# Designing a nanobody against a Cytophagaceae universal stress protein

The target is a universal stress protein family protein from Cytophagaceae.

Target sequence: MKTAFYATDCSVDSALALRRWQTANPNESLRLTILHSYDLDDSLALTRETYRAAKQQAKARLDQWLEMLTQSWAGELNPETLLASPELAITMHLLLRSYDFLLLDEQVISETILHQTKVKVCRLTDHELCLLTI

Starting nanobody binder, numbered sequentially rather than by an antibody scheme: QVQLQESGGGLVQPGGSLRLSCAASGFIPNIYLDSWVRQAPGEGREWVSFIIVVDGDTYYADSVKGRFTIARDNVKNTLYLLMDSLKSDDTAVYYCAKNKRRSPPLDFDYWGQGTQVTVSS

Backbone model:
Amino acid sequence: MKTAFYATDCSVDSALALRRWQTANPNESLRLTILHSYDLDDSLALTRETYRAAKQQAKARLDQWLEMLTQSWAGELNPETLLASPELAITMHLLLRSYDFLLLDEQVISETILHQTKVKVCRLTDHELCLLTI
Amino acid sequence: QVQLQESGGGLVQPGGSLRLSCAASGFIPNIYLDSWVRQAPGEGREWVSFIIVVDGDTYYADSVKGRFTIARDNVKNTLYLLMDSLKSDDTAVYYCAKNKRRSPPLDFDYWGQGTQVTVSS
Repeated sequence: MKTAFYATDCSVDSALALRRWQTANPNESLRLTILHSYDLDDSLALTRETYRAAKQQAKARLDQWLEMLTQSWAGELNPETLLASPELAITMHLLLRSYDFLLLDEQVISETILHQTKVKVCRLTDHELCLLTI
Repeated sequence: QVQLQESGGGLVQPGGSLRLSCAASGFIPNIYLDSWVRQAPGEGREWVSFIIVVDGDTYYADSVKGRFTIARDNVKNTLYLLMDSLKSDDTAVYYCAKNKRRSPPLDFDYWGQGTQVTVSS
């Protein structure tokens, strides 16, 4: 089973982009990790309580966002949250885990990190949809 | 300026165990991530494991999951890496690294001197 990683801001546009990609790539049994990177309000100090509250809200937002992908994903769908910038969250995942594909909206990731991990990048905002080849 | 010092490295046979420690020379407030990072000769840096300090959530690289354990002693302000079932692929210099919440990726706010781990028969 091929693996893919996608970081979402939980926006409508993010869901539409992923749905377009999914339709163009009807591969069976993809294991998709979907990560919502979140942050605290600048006015809040990082404490156990503010972290717990923010994490719960991020999880709820991600769960609600996942409903916009509608029915079942053909393979596995692994939702995660992380208190981090999108760039940090993607970097941490690429360095800690192995993925066949990295799905990106407009995020910028160091070419050194991409080369080190050998992950295939698919940009969802490109004019032509990234297609998986067997 | 606060300094980080790793210890506990050494030469060990495959299947062996080591315990790495990271001590700080002073108090460091507002650390978000406590990490172990390793680098083998001729390779890039690999994030081995990290712990989110505020709640103790731990994360591991796939290459070490189930074999390594990260732990933090808040009283001693010491970070540990317990390494079991060591393989030759684990041979590297191991660094502890610490970040505040909004630091850029791989731009660690505090970075240790490193301790050598060598796994060979």

Every structure here is predicted, and every binding outcome is inferred from those structures, not measured.

## The CDR3 and CDR1 loops

Trial 1. In the binder's CDR3, N99 has no stable target contact, while P105 rests against target E87, L88 and T91. What do the swaps N99L and P105D do together?

Result: The pair ranks better and becomes the parent, the design on which further swaps are made. Neither new residue holds a contact, but binder D55 gains a salt bridge to target R48, binder L106 reaches target L88 and T91, and binder W47 leaves target M92. The benefit may be indirect, and this trial cannot assign it to either swap.

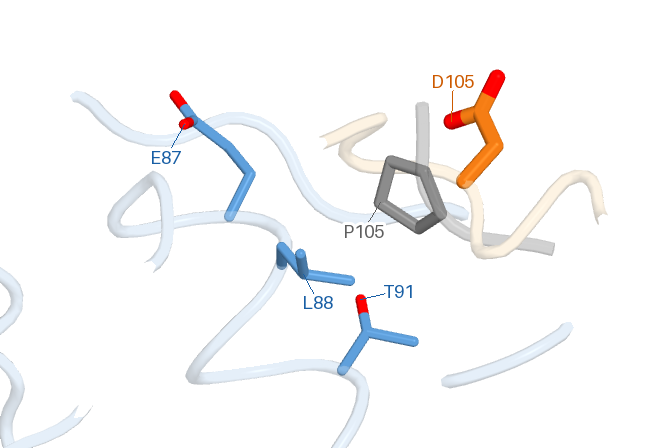
P105D, with the old side chain gray, the new one orange, and target E87, L88 and T91 blue. Throughout, dashed lines are the polar contacts of just the one model drawn; the text goes by what most predictions agree on, which may be fewer bonds.

Trial 2. Binder P29, in CDR1, makes no lasting contact with the target. How does P29L fare?

Result: It is predicted to be tolerated, and the parent stays. Leucine also finds no partner, which may explain the unchanged rank.

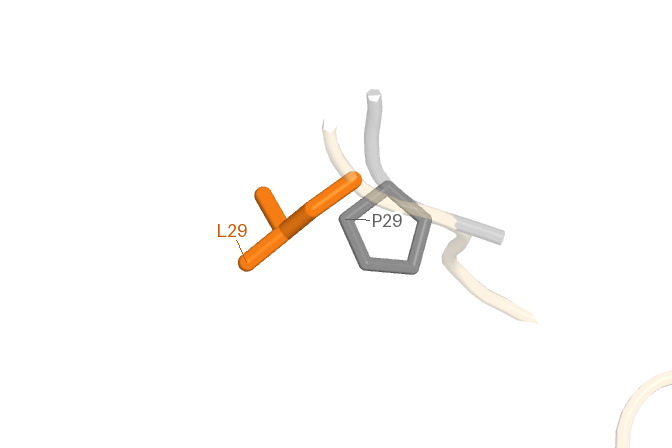
P29L, with no target residue near enough to draw.

Trial 3. Binder P104, in CDR3, only grazes target S85, E87 and L88. What follows from P104E?

Result: The design ranks about level with the parent and is not kept. The glutamate hydrogen-bonds to target S85 but lies near the negative E87, so attraction and repulsion may cancel. Binder V54 also loses touch with target R48.

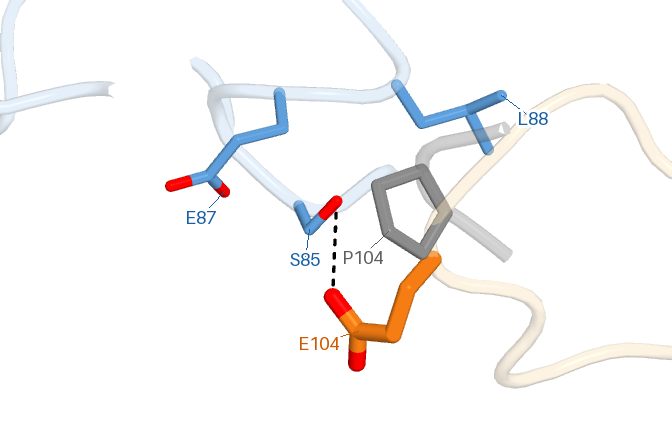
P104E beside target S85, E87 and L88.

## CDR2, CDR3 and the target helices

Trial 4. Binder D55, in CDR2, forms salt bridges with target R48 and R52 and leans on Y51, all helical residues. What does D55A do?

Result: The swap is predicted to be tolerated, leaving the parent in place. Alanine still meets target Y51, although binder V54 no longer does. Both salt bridges vanish, suggesting that they contribute little overall, as is common for charge pairs exposed to water.

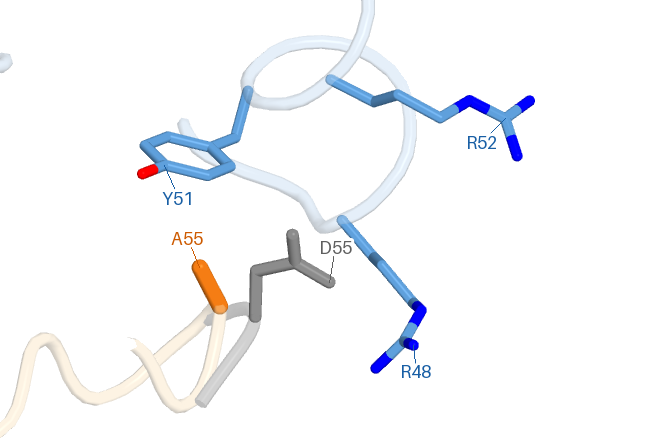
D55A beside target R48, Y51 and R52.

Trial 5. Binder L99, D105 and D109, all in CDR3, lack stable target contacts. How do L99G, D105P and D109Q fare together?

Result: The rank hardly moves, and none is carried forward. Proline again meets target E87, L88 and T91, and binder Y32 reaches target L46, but binder L33 and L106 lose target M92. Gains and losses may balance.

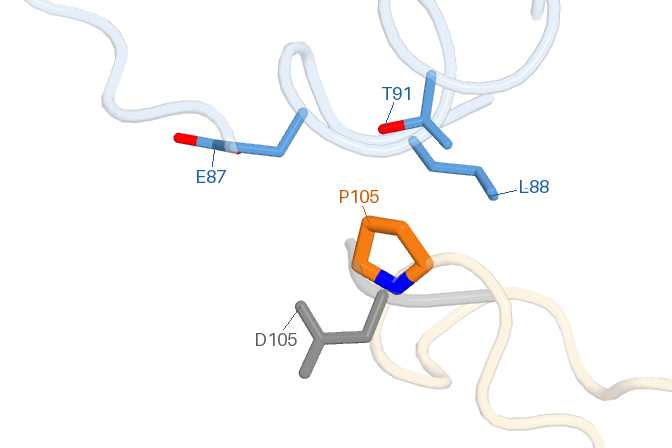
D105P beside target E87, L88 and T91.

Trial 6. In CDR2, binder V54 lies against target L46, T47, R48 and Y51, while binder D55 pairs with target R48 and R52 and touches Y51. What comes of V54I with D55H?

Result: This design ranks worse and is dropped. Isoleucine keeps valine's partners, histidine retains only target Y51, and binder I52 loses that tyrosine. Since D55A shed the same salt bridges without cost, added bulk at either position is a likelier cause.

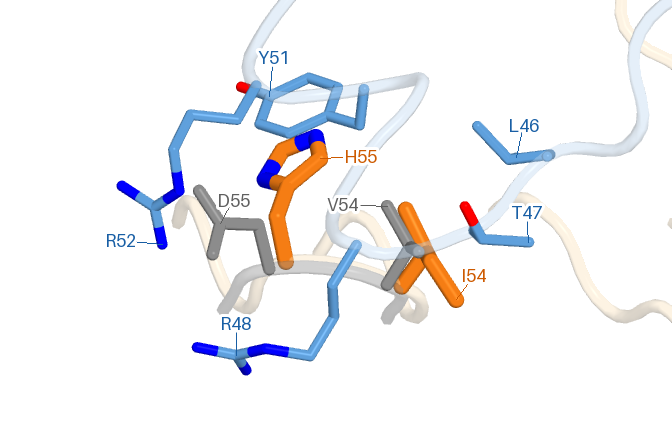
V54I and D55H beside target L46, T47, R48, Y51 and R52.

Trial 7. Binder D55 engages target R48, Y51 and R52. Nearby, binder D57 touches and hydrogen-bonds to target Y51 and forms a salt bridge with K55. In CDR3, binder R102 pairs with target D39. What happens with D55E, D57M and R102Y?

Result: The combination is predicted to be severely damaging and is discarded. The binder cannot be placed reliably, so its contacts are unknown. Removing charged partners for both target K55 and D39 is a plausible cause, though no swap is isolated.

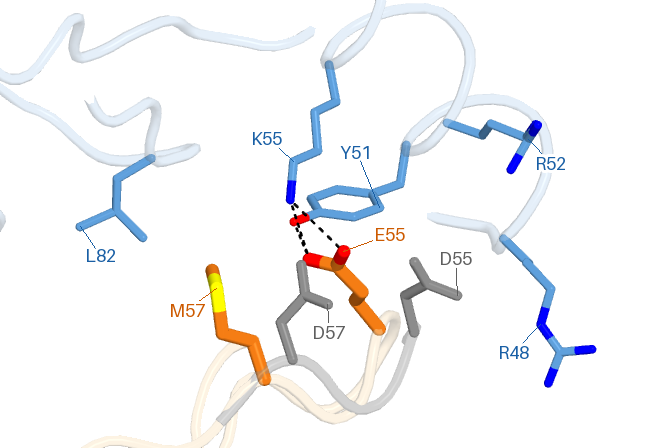
D55E and D57M with target R48, Y51, R52, K55 and L82.

Trial 8. Binder D55 and D57 hold their salt bridges around target Y51, while binder L106, in CDR3, sits against target L88, T91 and M92. How do D55E, D57Q and L106W compare with the parent?

Result: They rank worse, so the parent stands. The glutamate keeps target Y51 and R52 but loses R48, the glutamine hydrogen-bonds to target Y51 and K55, and the tryptophan adds target L95. Losing the charge pair with K55, or accommodating larger side chains, may outweigh the added contact.

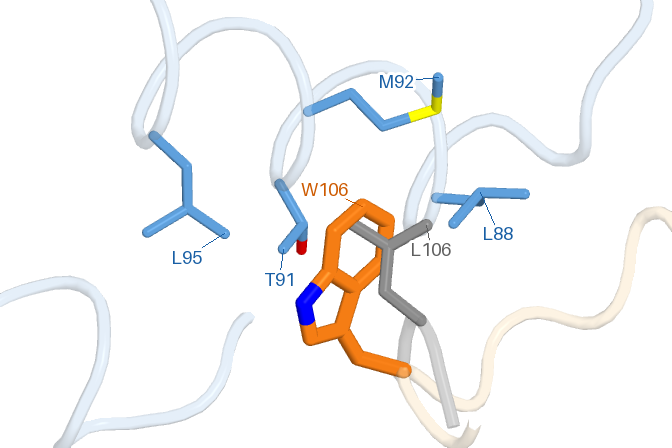
L106W beside target L88, T91, M92 and L95.

Trial 9. Binder I52, in CDR2, rests on target Y51, and binder S103, in CDR3, just brushes target L88. What do I52R and S103W do?

Result: The design ranks far worse and is set aside, with no dependable binding arrangement predicted. Arginine might be repelled by target K55, or either large side chain might crowd the interface.

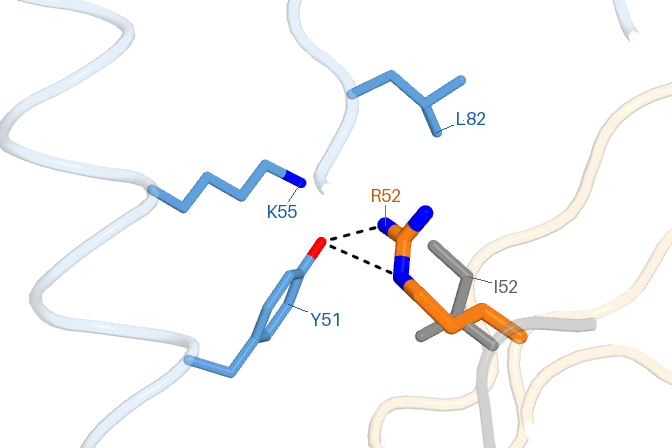
I52R with target Y51, K55 and L82.

Trial 10. Binder D105, in CDR3, has no settled target partner. What does D105P do alone?

Result: It is predicted to be advantageous and joins the parent. Proline contacts target E87 and L88, and binder Y32 gains target L88. Binder L106 trades target L88 and M92 for I113. The rigid ring probably suits this helical surface better than a negative charge beside E87.

Only N99L now separates the parent from the start, which points to it as the useful swap in trial 1. In trial 5, L99G, D109Q or both apparently offset the proline's benefit.

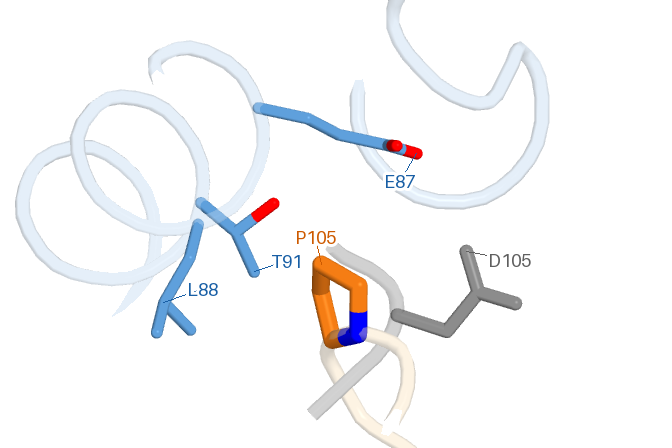
D105P beside target E87, L88 and T91.

## Loop positions bordering the interface

Trial 11. Binder D34, in CDR1, makes no consistent target contact. Does D34E change anything?

Result: The longer acid is predicted to be tolerated but is not adopted. It has no target partner either, and keeping the charge may limit its effect, although binder L99 loses a contact with target L88.

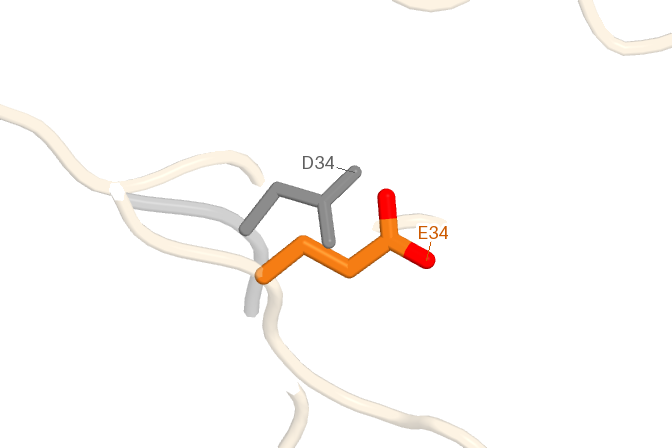
D34E, with no target residue near enough to draw.

Trial 12. Binder S103, in CDR3, has no stable contact in this parent. How does S103G fare?

Result: The swap is predicted to be damaging and is left behind. Glycine makes no steady contact itself. Binder D55 gains target R52, but binder Y32, D62 and R101 lose contacts with target L88, S98 and L46, respectively. Glycine's flexibility may loosen the loop.

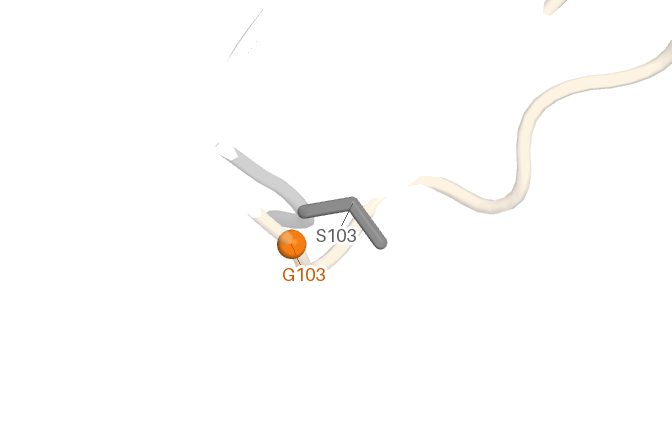
S103G, with no target residue within drawing range.

Trial 13. Binder P29 and D34 in CDR1, and D109 in CDR3, all lack lasting target contacts. What follows from P29S, D34E and D109E?

Result: Together they rank better and form the new parent. None engages the target directly. Binder R102 gains a hydrogen bond to the backbone of target L40, while binder Y32 loses target L88. These contacts do not clearly explain the gain. D34E alone was neutral, so the other swaps or the combination presumably matter.

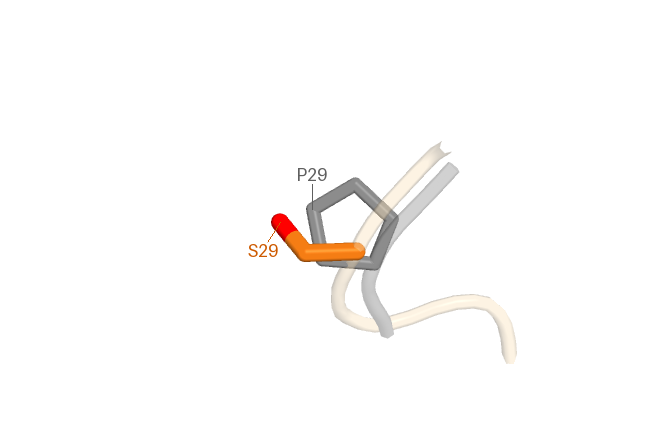
P29S, with no target residue near enough to draw.

## The target's acidic loop and hydrophobic surface

Trial 14. Binder N30, in CDR1, has no steady partner, and binder V54 touches target L46, T47, R48 and Y51. In CDR3, binder R101 forms a salt bridge with target D39 and lies against L46. What do N30D, V54I and R101N do?

Result: The set ranks worse and is not kept. Binder D30 and N101 hold no contacts, and the isoleucine misses target L46. Despite some new packing, binder R102 loses its bonds to target L40 and D42. Less positive charge facing this acidic loop may be responsible. V54I is also suspect, since binder I52 loses target Y51 just as in trial 6.

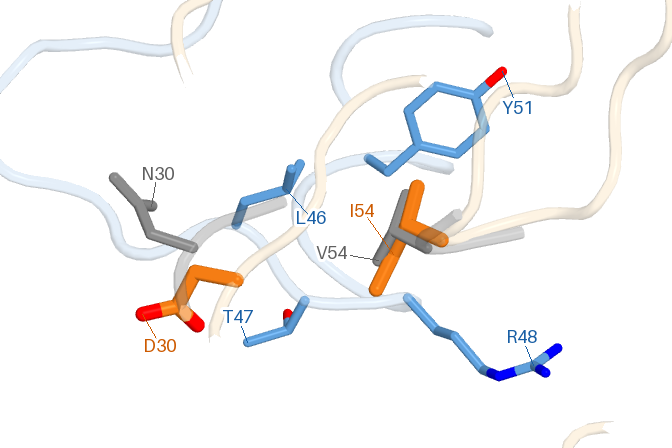
V54I and N30D, with target L46, T47, R48 and Y51.

Trial 15. Binder Y32, in CDR1, touches the target strand residue L83 and hydrogen-bonds to its backbone. Binder F50, in CDR2, covers target M92 and L96. How do Y32W and F50I fare?

Result: The pair is predicted to be strongly damaging, so the parent remains. Tryptophan keeps the hydrogen bond and spreads onto target L82, A84, L88 and M92, while isoleucine retains phenylalanine's partners. Among other shifts, binder W47 gains target M92 and L96, binder L33 loses target M92, and binder D57 loses its hydrogen bond to target Y51. The contacts do not explain so large a drop, though altered shapes may spoil the fit.

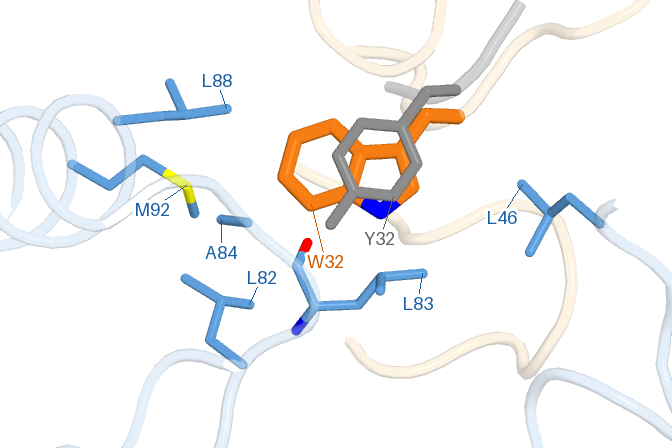
Y32W beside target L46, L82, L83, A84, L88 and M92.

## The whole interface

The best design comes from trial 13 and carries P29S, D34E, N99L and D109E. It ranks far better than the start, and its interface is predicted with moderate confidence.

Final sequence: QVQLQESGGGLVQPGGSLRLSCAASGFISNIYLESWVRQAPGEGREWVSFIIVVDGDTYYADSVKGRFTIARDNVKNTLYLLMDSLKSDDTAVYYCAKLKRRSPPLDFEYWGQGTQVTVSS

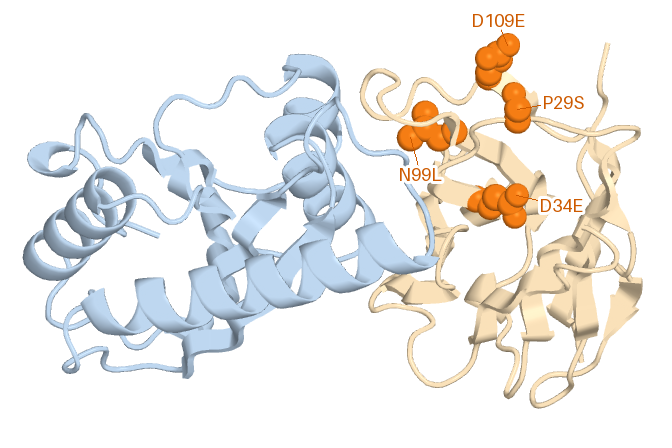
The final complex, with the target pale blue, the binder pale orange, and side chains that differ from the start as orange spheres.

Against the target's hydrophobic surface of L83, L88, M92, L95 and L96, the predictions favor aromatic binder residues at Y32, W47 and F50, with nonpolar L33, L99, P105 and L106. Of these, L99 and P105 have the most direct support. Binder D62, never swapped, adds hydrogen bonds to the adjoining target backbone.

Around target Y51, the favored design has hydrophobic binder I52 and compact V54, with acidic D57 facing target K55. The charge on binder D55 appears dispensable. Opposite target D39 and D42, the predictions favor keeping binder R101 and R102 positive.

They disfavor glycine at binder position 103. On the weaker evidence of combined swaps, they also disfavor enlarging positions 52, 54 and 55, removing charge at 57, 101 or 102, and pairing Y32W with F50I. Extra contacts alone do not ensure better predicted binding, and loop residues that hardly meet the target can still matter.